# Side-Chain Substitutions in a Nanobody Directed at a RelE/ParE Family Protein

The target was a RelE/ParE family plasmid stabilization system protein from Lactobacillaceae.

Target sequence: MTSEKYQIRFKGAAKQDITSLYNYLKQQFGSQVAHQKVNDLQDSISKLSNLSGLGRDASELSEVLTGYHYLHLTKNTVFYQILSNESRVEILRIYSNRMDVLEHLLSDFTDYDHNE

Starting nanobody, numbered sequentially along the chain: EVQLVESGGGLVQPGGSLRLSCAASGVLLSIFPVGWFRQAPGKGREFVATHRREDGTVRTNYADSVKGRFTISRDNAGNSVYLQMNSLRAEDTAVYYCLFTDNWNRDDPDEYDYWGQGTQVTVSS

All structures and binding effects described here were predicted by computation, and experiments might show otherwise.

## CDR3 and the target strand

The first variant carried Asn103→Pro in CDR3, and computed binding fell sharply relative to the starting design, which served as the reference. Asn103 had rested against target Arg9, between binder residues that made backbone hydrogen bonds to the target strand. The proline variant could not be placed reliably on the target, possibly because the rigid ring distorted this paired stretch.

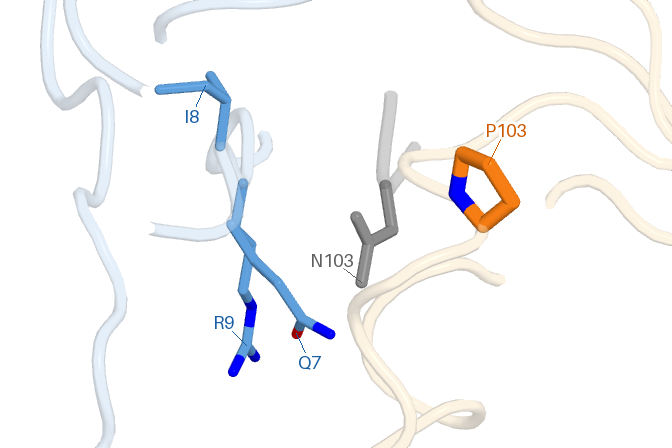
Asn103→Pro beside target Gln7, Ile8 and Arg9, with the old side chain in gray, the new one in orange and target residues in blue. Only one of the repeated predictions is pictured each time, with dashes for its possible hydrogen bonds; the text follows the consensus of the predictions, so the two can differ.

Asn105→Asp, further along CDR3, had a negative predicted effect. The asparagine had hydrogen-bonded to the backbone of target Tyr6 and lain against target Gln7, whereas the variant's binding geometry was uncertain. Aspartate has nearly the same shape but is charged and cannot donate a side-chain hydrogen bond, which may explain the loss.

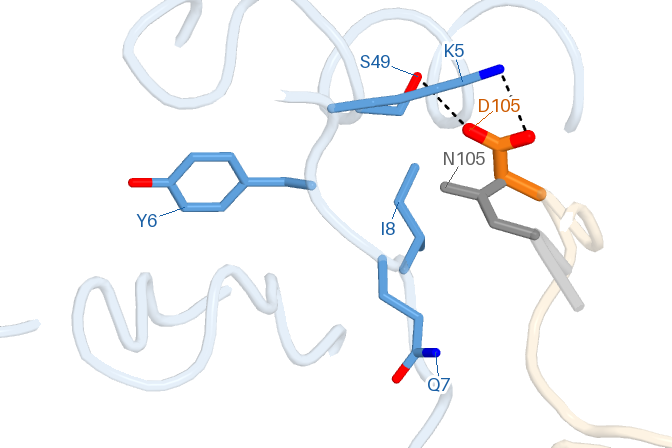
Asn105→Asp with target Tyr6, Gln7 and nearby residues.

With Trp104→Ile, predicted affinity was much higher. The tryptophan had spanned target Ile8 and Phe10 on the strand and Gln42 and Ile45 on a helix. Isoleucine gave up the helix contacts but kept those with the strand, including the backbone hydrogen bond to Ile8. Binder Asn103 and Asn105 gained hydrogen bonds to the Ile8 backbone, and binder Ile31 reached Phe10. The smaller hydrophobic side chain probably let the loop sit more closely along the strand. This variant became the reference.

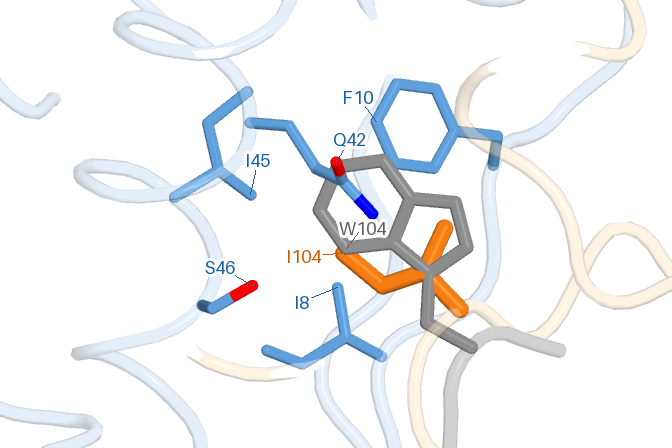
Trp104→Ile among target Ile8, Phe10, Gln42, Ile45 and Ser46.

## CDR1 and the CDR3 contact at target Tyr6

When Leu28→Thr in CDR1 was combined with Asn105→Asp, computed binding went down. Thr28 kept the leucine's contact with target Tyr22 and added a backbone hydrogen bond to target Thr19, while binder Gly26 and Ser30 bonded to target Gln16 and His35, respectively. Asp105, however, lay against target Ile8 without the asparagine's hydrogen bonds to the Tyr6 and Ile8 backbone. That loss may have outweighed the CDR1 gains, although the threonine's own effect was not isolated.

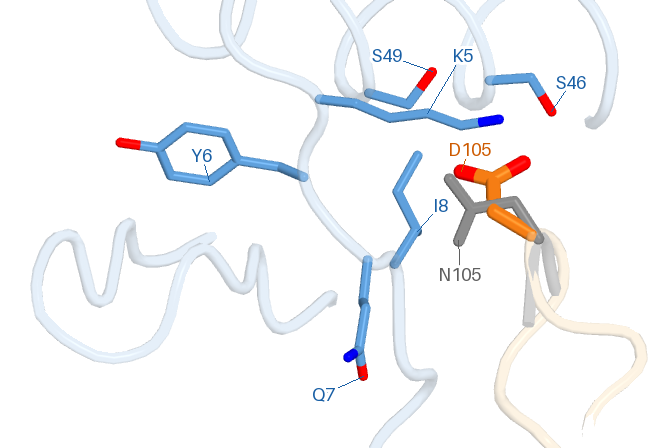
Asn105→Asp near target Tyr6, Gln7, Ile8 and Ser49.

The pairing of Val27→Pro in CDR1 with Asn105→Lys was predicted to be severely damaging. Val27 had only grazed target Thr19, while Asn105 had been bonded to the target backbone. No dependable arrangement of the complex emerged. Proline could have constrained CDR1, or lysine could have been too long for the asparagine's site.

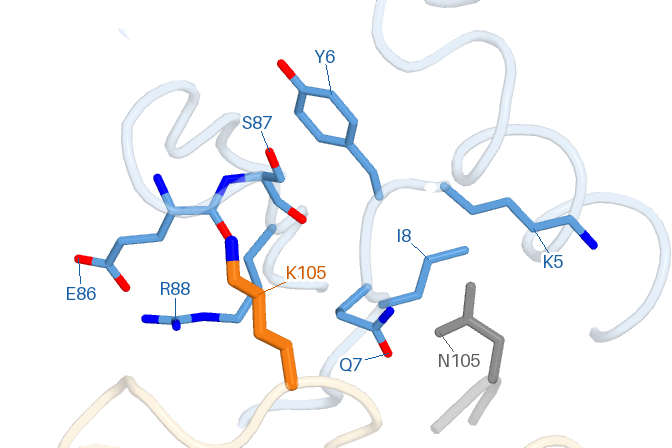
Asn105→Lys, with the variant superimposed on the earlier design's pose, near target Lys5, Tyr6, Gln7 and Ile8.

Asn103→Gly together with Asn105→His gave much lower predicted affinity. Both asparagines had hydrogen-bonded to the target backbone. Gly103 merely brushed target Ile8 and Arg9, and His105 lay against target Ser49 instead of the strand. Binder Ile104 gained contact with target Gln42, suggesting that the loop had shifted toward the helix. Neither substitution could be held responsible alone.

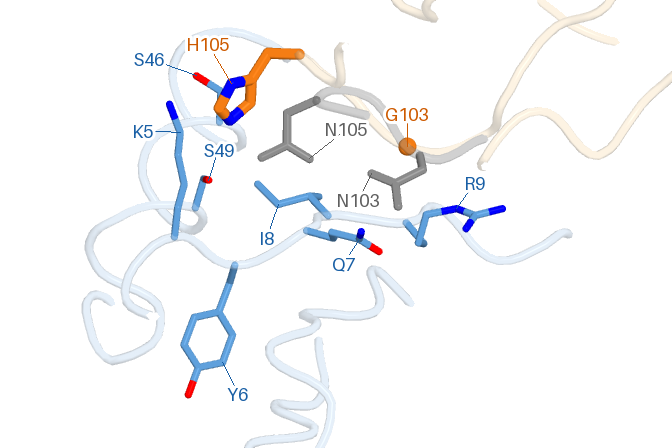
Asn103→Gly and Asn105→His with target Tyr6 through Arg9 and Ser49.

## Around target Phe10, Lys15 and Tyr22

Asp102→Leu in CDR3 was predicted to be tolerated, with essentially no change, and the reference was retained. The aspartate's salt bridges to target Arg9 and Lys15 disappeared, but leucine kept the backbone hydrogen bond to target Phe10 and the contacts with Phe10 and Lys15. Binder Val27 also came against Lys15. Nonpolar contact may have compensated for the salt bridges, which often contribute little when exposed to water.

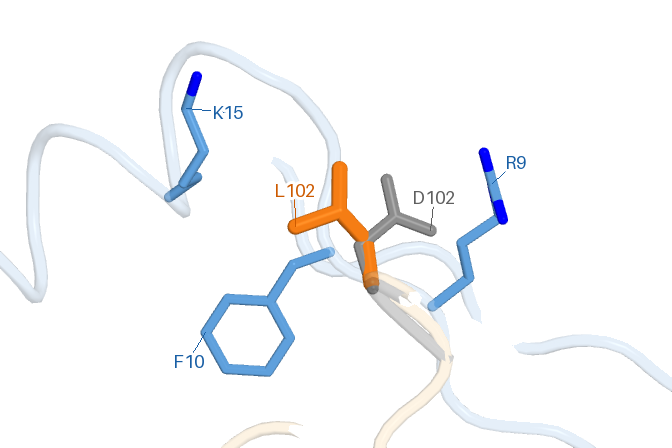
Asp102→Leu beside target Arg9, Phe10 and Lys15.

Computed binding declined with Leu28→Lys. Lysine lay against target Tyr22 as leucine had, and the changes elsewhere were small: binder Asp102 lost its packing contact with target Phe10, and binder Asn105 gained one with target Ile8. These contacts did not clearly explain the result, though a charged, flexible chain may cover an aromatic ring less effectively than leucine.

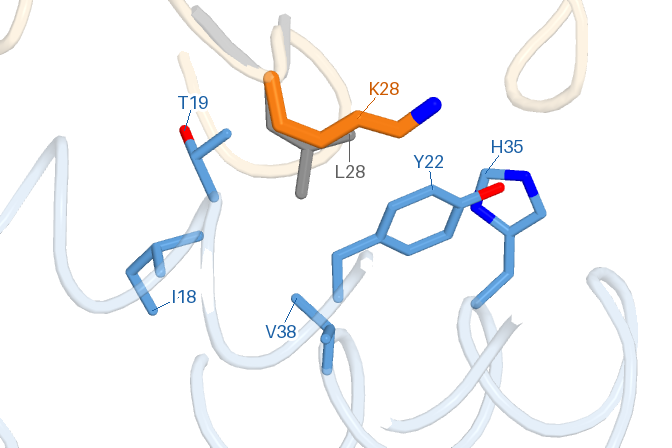
Leu28→Lys among target Ile18, Thr19, Tyr22, His35 and Val38.

For Asp55→Glu in CDR2 with Ile104→His, the predicted effect was strongly negative. Like the aspartate, Glu55 made only marginal contact, near target Asp43. His104 preserved the isoleucine's strand contacts and added a hydrogen bond to target Gln42, but binder Arg53 lost its own bond to Gln42, and binder Asn103 lost its bond to the target Ile8 backbone. A polar ring may have suited the hydrophobic site poorly, although the glutamate could also have contributed.

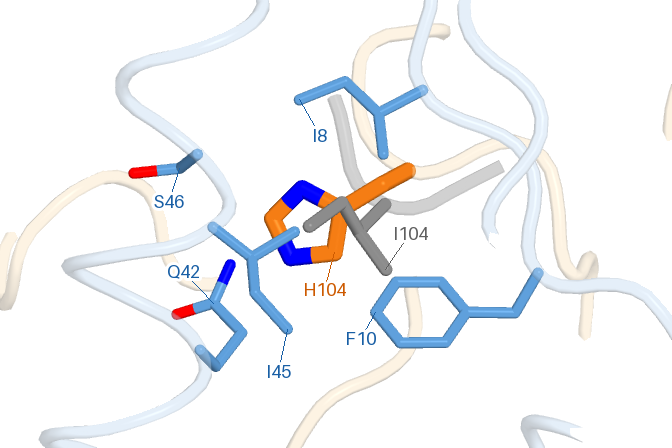
Ile104→His among target Ile8, Phe10, Gln42, Ile45 and Ser46.

Phe32→Gly in CDR1 lowered predicted affinity greatly. The phenylalanine had covered target Phe10 and Lys15, whereas glycine retained only a faint contact with target Gln42. Binder Ile31 and Arg53 also lost their interactions with Gln42. The ring therefore appeared both to supply hydrophobic surface and to hold neighbouring binder residues in position.

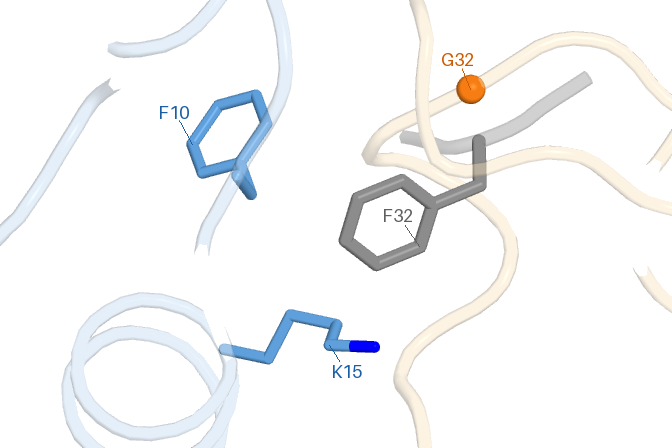
Phe32→Gly opposite target Phe10 and Lys15.

Combining Phe32→Gly with Asp102→Glu also sent computed binding far down. Both original residues had contacted target Phe10 and Lys15, and the variant's position on the target was unresolved. Glutamate preserved the charge that had paired with target Arg9 and Lys15 but did not offset the missing ring. Since the glycine alone had been so costly, little could be inferred about glutamate itself.

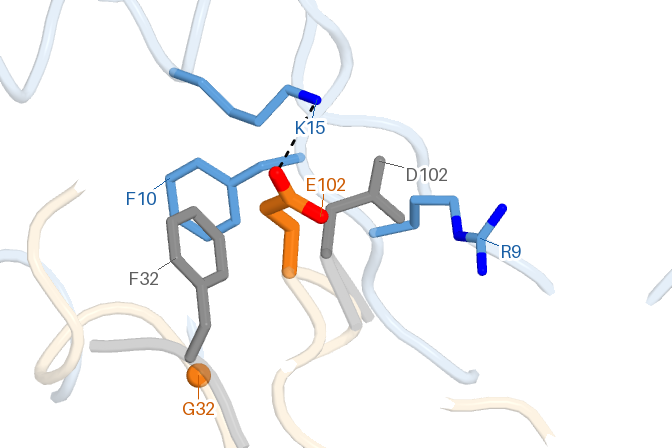
Asp102→Glu and Phe32→Gly with target Arg9, Phe10 and Lys15.

## The target helix and CDR2, with the adjoining CDR3

Asn105→Asp, now made alone in the Ile104 reference, was predicted to be damaging. Aspartate hydrogen-bonded to Ser49 on the target helix in place of the Tyr6 and Ile8 backbone. Binder Asn103 also lost its bond to Ile8, and binder Glu54 its salt bridge to target Lys5. This supported the inference that position 105 needed a compact hydrogen-bond donor facing the target backbone.

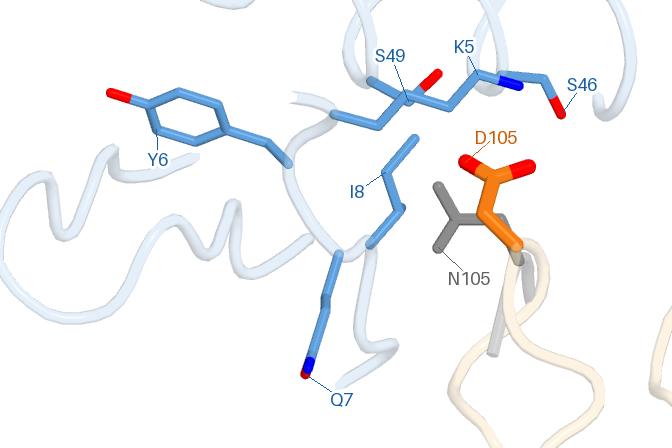
Asn105→Asp with target Lys5 through Ile8, Ser46 and Ser49.

Predicted affinity was far lower when Arg53→Glu in CDR2 accompanied Asn105→Asp. Arg53 had hydrogen-bonded to target Gln42 and the Asn39 backbone and had formed a salt bridge with target Asp43. The variant yielded no trustworthy binding geometry. Its loss exceeded that of Asn105→Asp alone, plausibly because Glu53 removed those interactions and brought a negative charge toward Asp43.

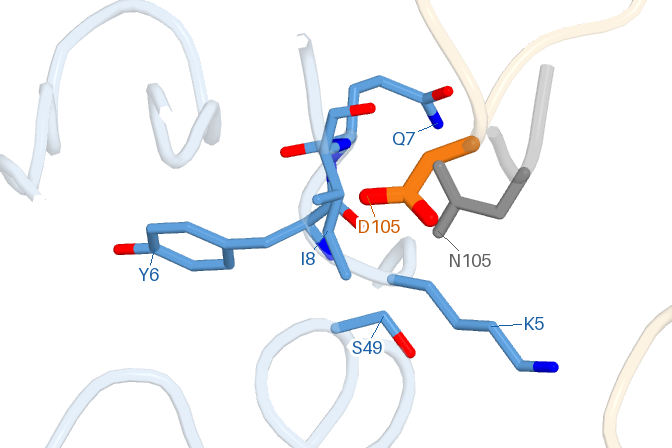
Asn105→Asp, with the variant overlaid on the earlier design's pose, beside target Tyr6, Gln7, Ile8 and Ser49.

Arg53→Val with Tyr114→Leu in CDR3 had a negative predicted effect. Valine, short and nonpolar, only skimmed target Gln42 and replaced none of the arginine's polar interactions. Tyr114 had been in slight contact with target Lys15, and leucine made no lasting contact. The arginine seemed the more important loss, but the substitutions were not tested separately.

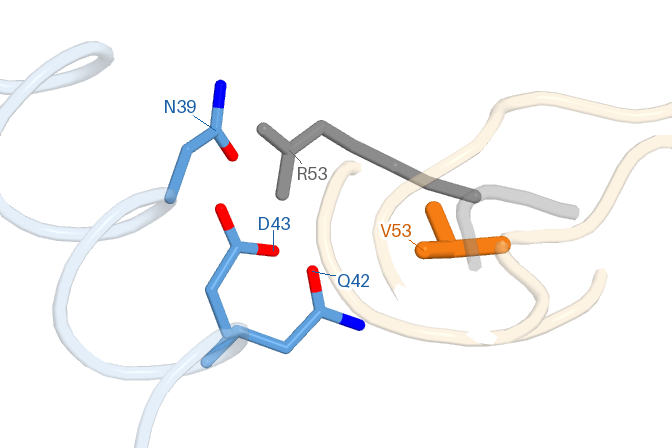
Arg53→Val facing target Asn39, Gln42 and Asp43.

Computed binding dropped steeply with Asp55→Leu and Ile104→Phe. Leu55 lay against target Asp43, which the aspartate had scarcely reached. Phe104 kept the strand contacts and extended to target Gln42 and Ile45, as the original tryptophan had. The added contact thus brought no predicted benefit. The result was consistent with a ring being too bulky at position 104, although leucine beside a carboxylate may also have been unfavorable.

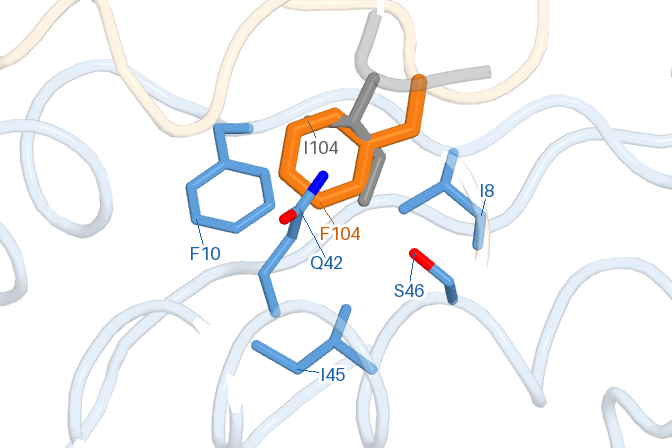
Ile104→Phe among target Ile8, Phe10, Gln42, Ile45 and Ser46.

Asp55→Gly with Asp110→Asn in CDR3 was predicted to be advantageous, and this variant became the reference. Position 55 remained at the fringe of target Asp43, and position 110 made no persistent contact before or after. Binder Asn103 gained contact with target Gln7, but other interactions disappeared, including the salt bridge from binder Glu54 to target Lys5. The contacts did not account for the improvement. Reduced repulsion from Asp43 or greater freedom in CDR2 may have helped.

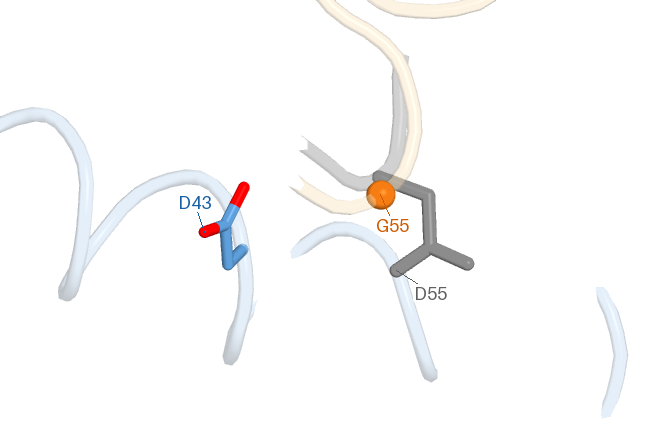
Asp55→Gly near target Asp43.

## The flanks of CDR3 and CDR1

Computed binding went up with Asn103→Ile and Arg106→Ser, and both were carried into the reference. Isoleucine exchanged the asparagine's hydrogen bonds to target Gln7 and the Ile8 backbone for close contact with Gln7 and Arg9. Ser106 lost the arginine's slight contact with Gln7, and binder Glu111 gained a hydrogen bond to that glutamine. Isoleucine favors an extended backbone and may have stabilized the strand pairing, though its share of the gain was not isolated.

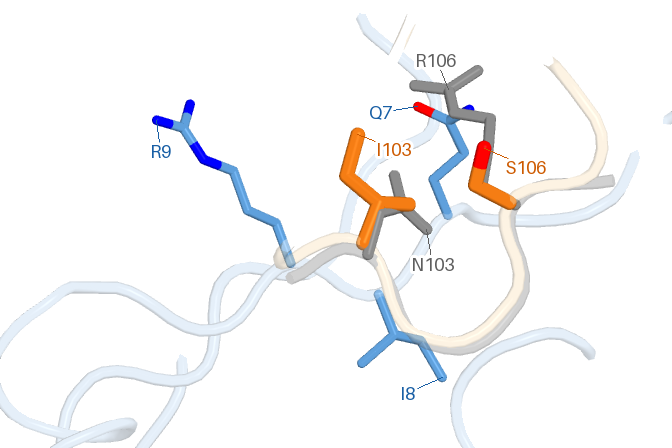
Asn103→Ile and Arg106→Ser along target Gln7, Ile8 and Arg9.

Val27→Leu with Ser30→Gly in CDR1 left predicted affinity about the same, and neither was kept. Leu27 settled against target Lys15, whereas valine had only approached target Thr19, and Gly30 lost the serine's weak contact with target His35. Binder Leu28 gained packing against Thr19, while framework Asn76 lost its packing against His35. These peripheral gains and losses appeared to cancel.

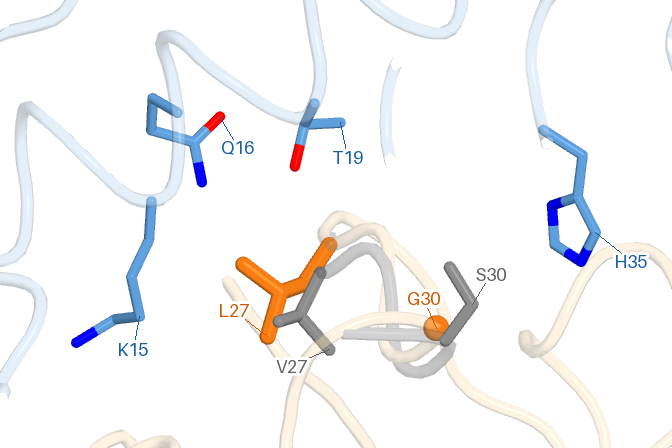
Val27→Leu and Ser30→Gly near target Lys15, Gln16, Thr19 and His35.

## The interface as a whole

The best design carried Asp55→Gly, Asn103→Ile, Trp104→Ile, Arg106→Ser and Asp110→Asn. Its predicted binding was far better than that of the starting nanobody, and its interface was modelled with confidence.

Final sequence: EVQLVESGGGLVQPGGSLRLSCAASGVLLSIFPVGWFRQAPGKGREFVATHRREGGTVRTNYADSVKGRFTISRDNAGNSVYLQMNSLRAEDTAVYYCLFTDIINSDDPNEYDYWGQGTQVTVSS

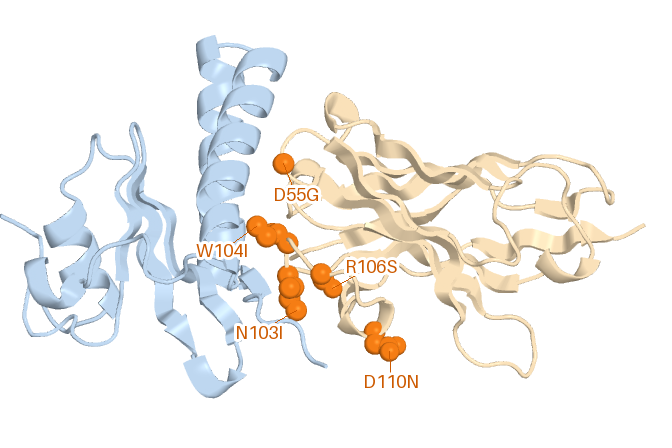
The final complex, with the target in pale blue, the binder in pale orange and side chains that differ from the start as orange spheres.

The predictions favored a binder whose CDR3 ran closely along target Tyr6 to Phe10, held by backbone hydrogen bonds from positions 102 and 104. The clearest gain came from a compact aliphatic side chain, isoleucine, at binder position 104, against target Ile8 and Phe10. Position 105 favored asparagine, bonded to the target backbone. Position 103 accommodated isoleucine across target Gln7 and Arg9, and position 102 accepted aspartate or leucine, so its salt bridges appeared replaceable.

Beside the strand, the predictions favored an aromatic ring at binder position 32 over target Phe10 and Lys15, and leucine over lysine at position 28 against target Tyr22. Binder Ile31, which was never varied, added hydrophobic contact with target Phe10 and Ile18. At position 53, a long, positively charged arginine suited target Asn39, Gln42 and Asp43.

The substitutions to avoid, by these predictions, were proline at binder position 103, aspartate at 105, glycine at 32, lysine at 28 and a return to tryptophan at 104. Other rings at 104, glycine at 103, lysine or histidine at 105, and glutamate or valine at 53 also appeared unfavorable, though only in variants that carried a second substitution.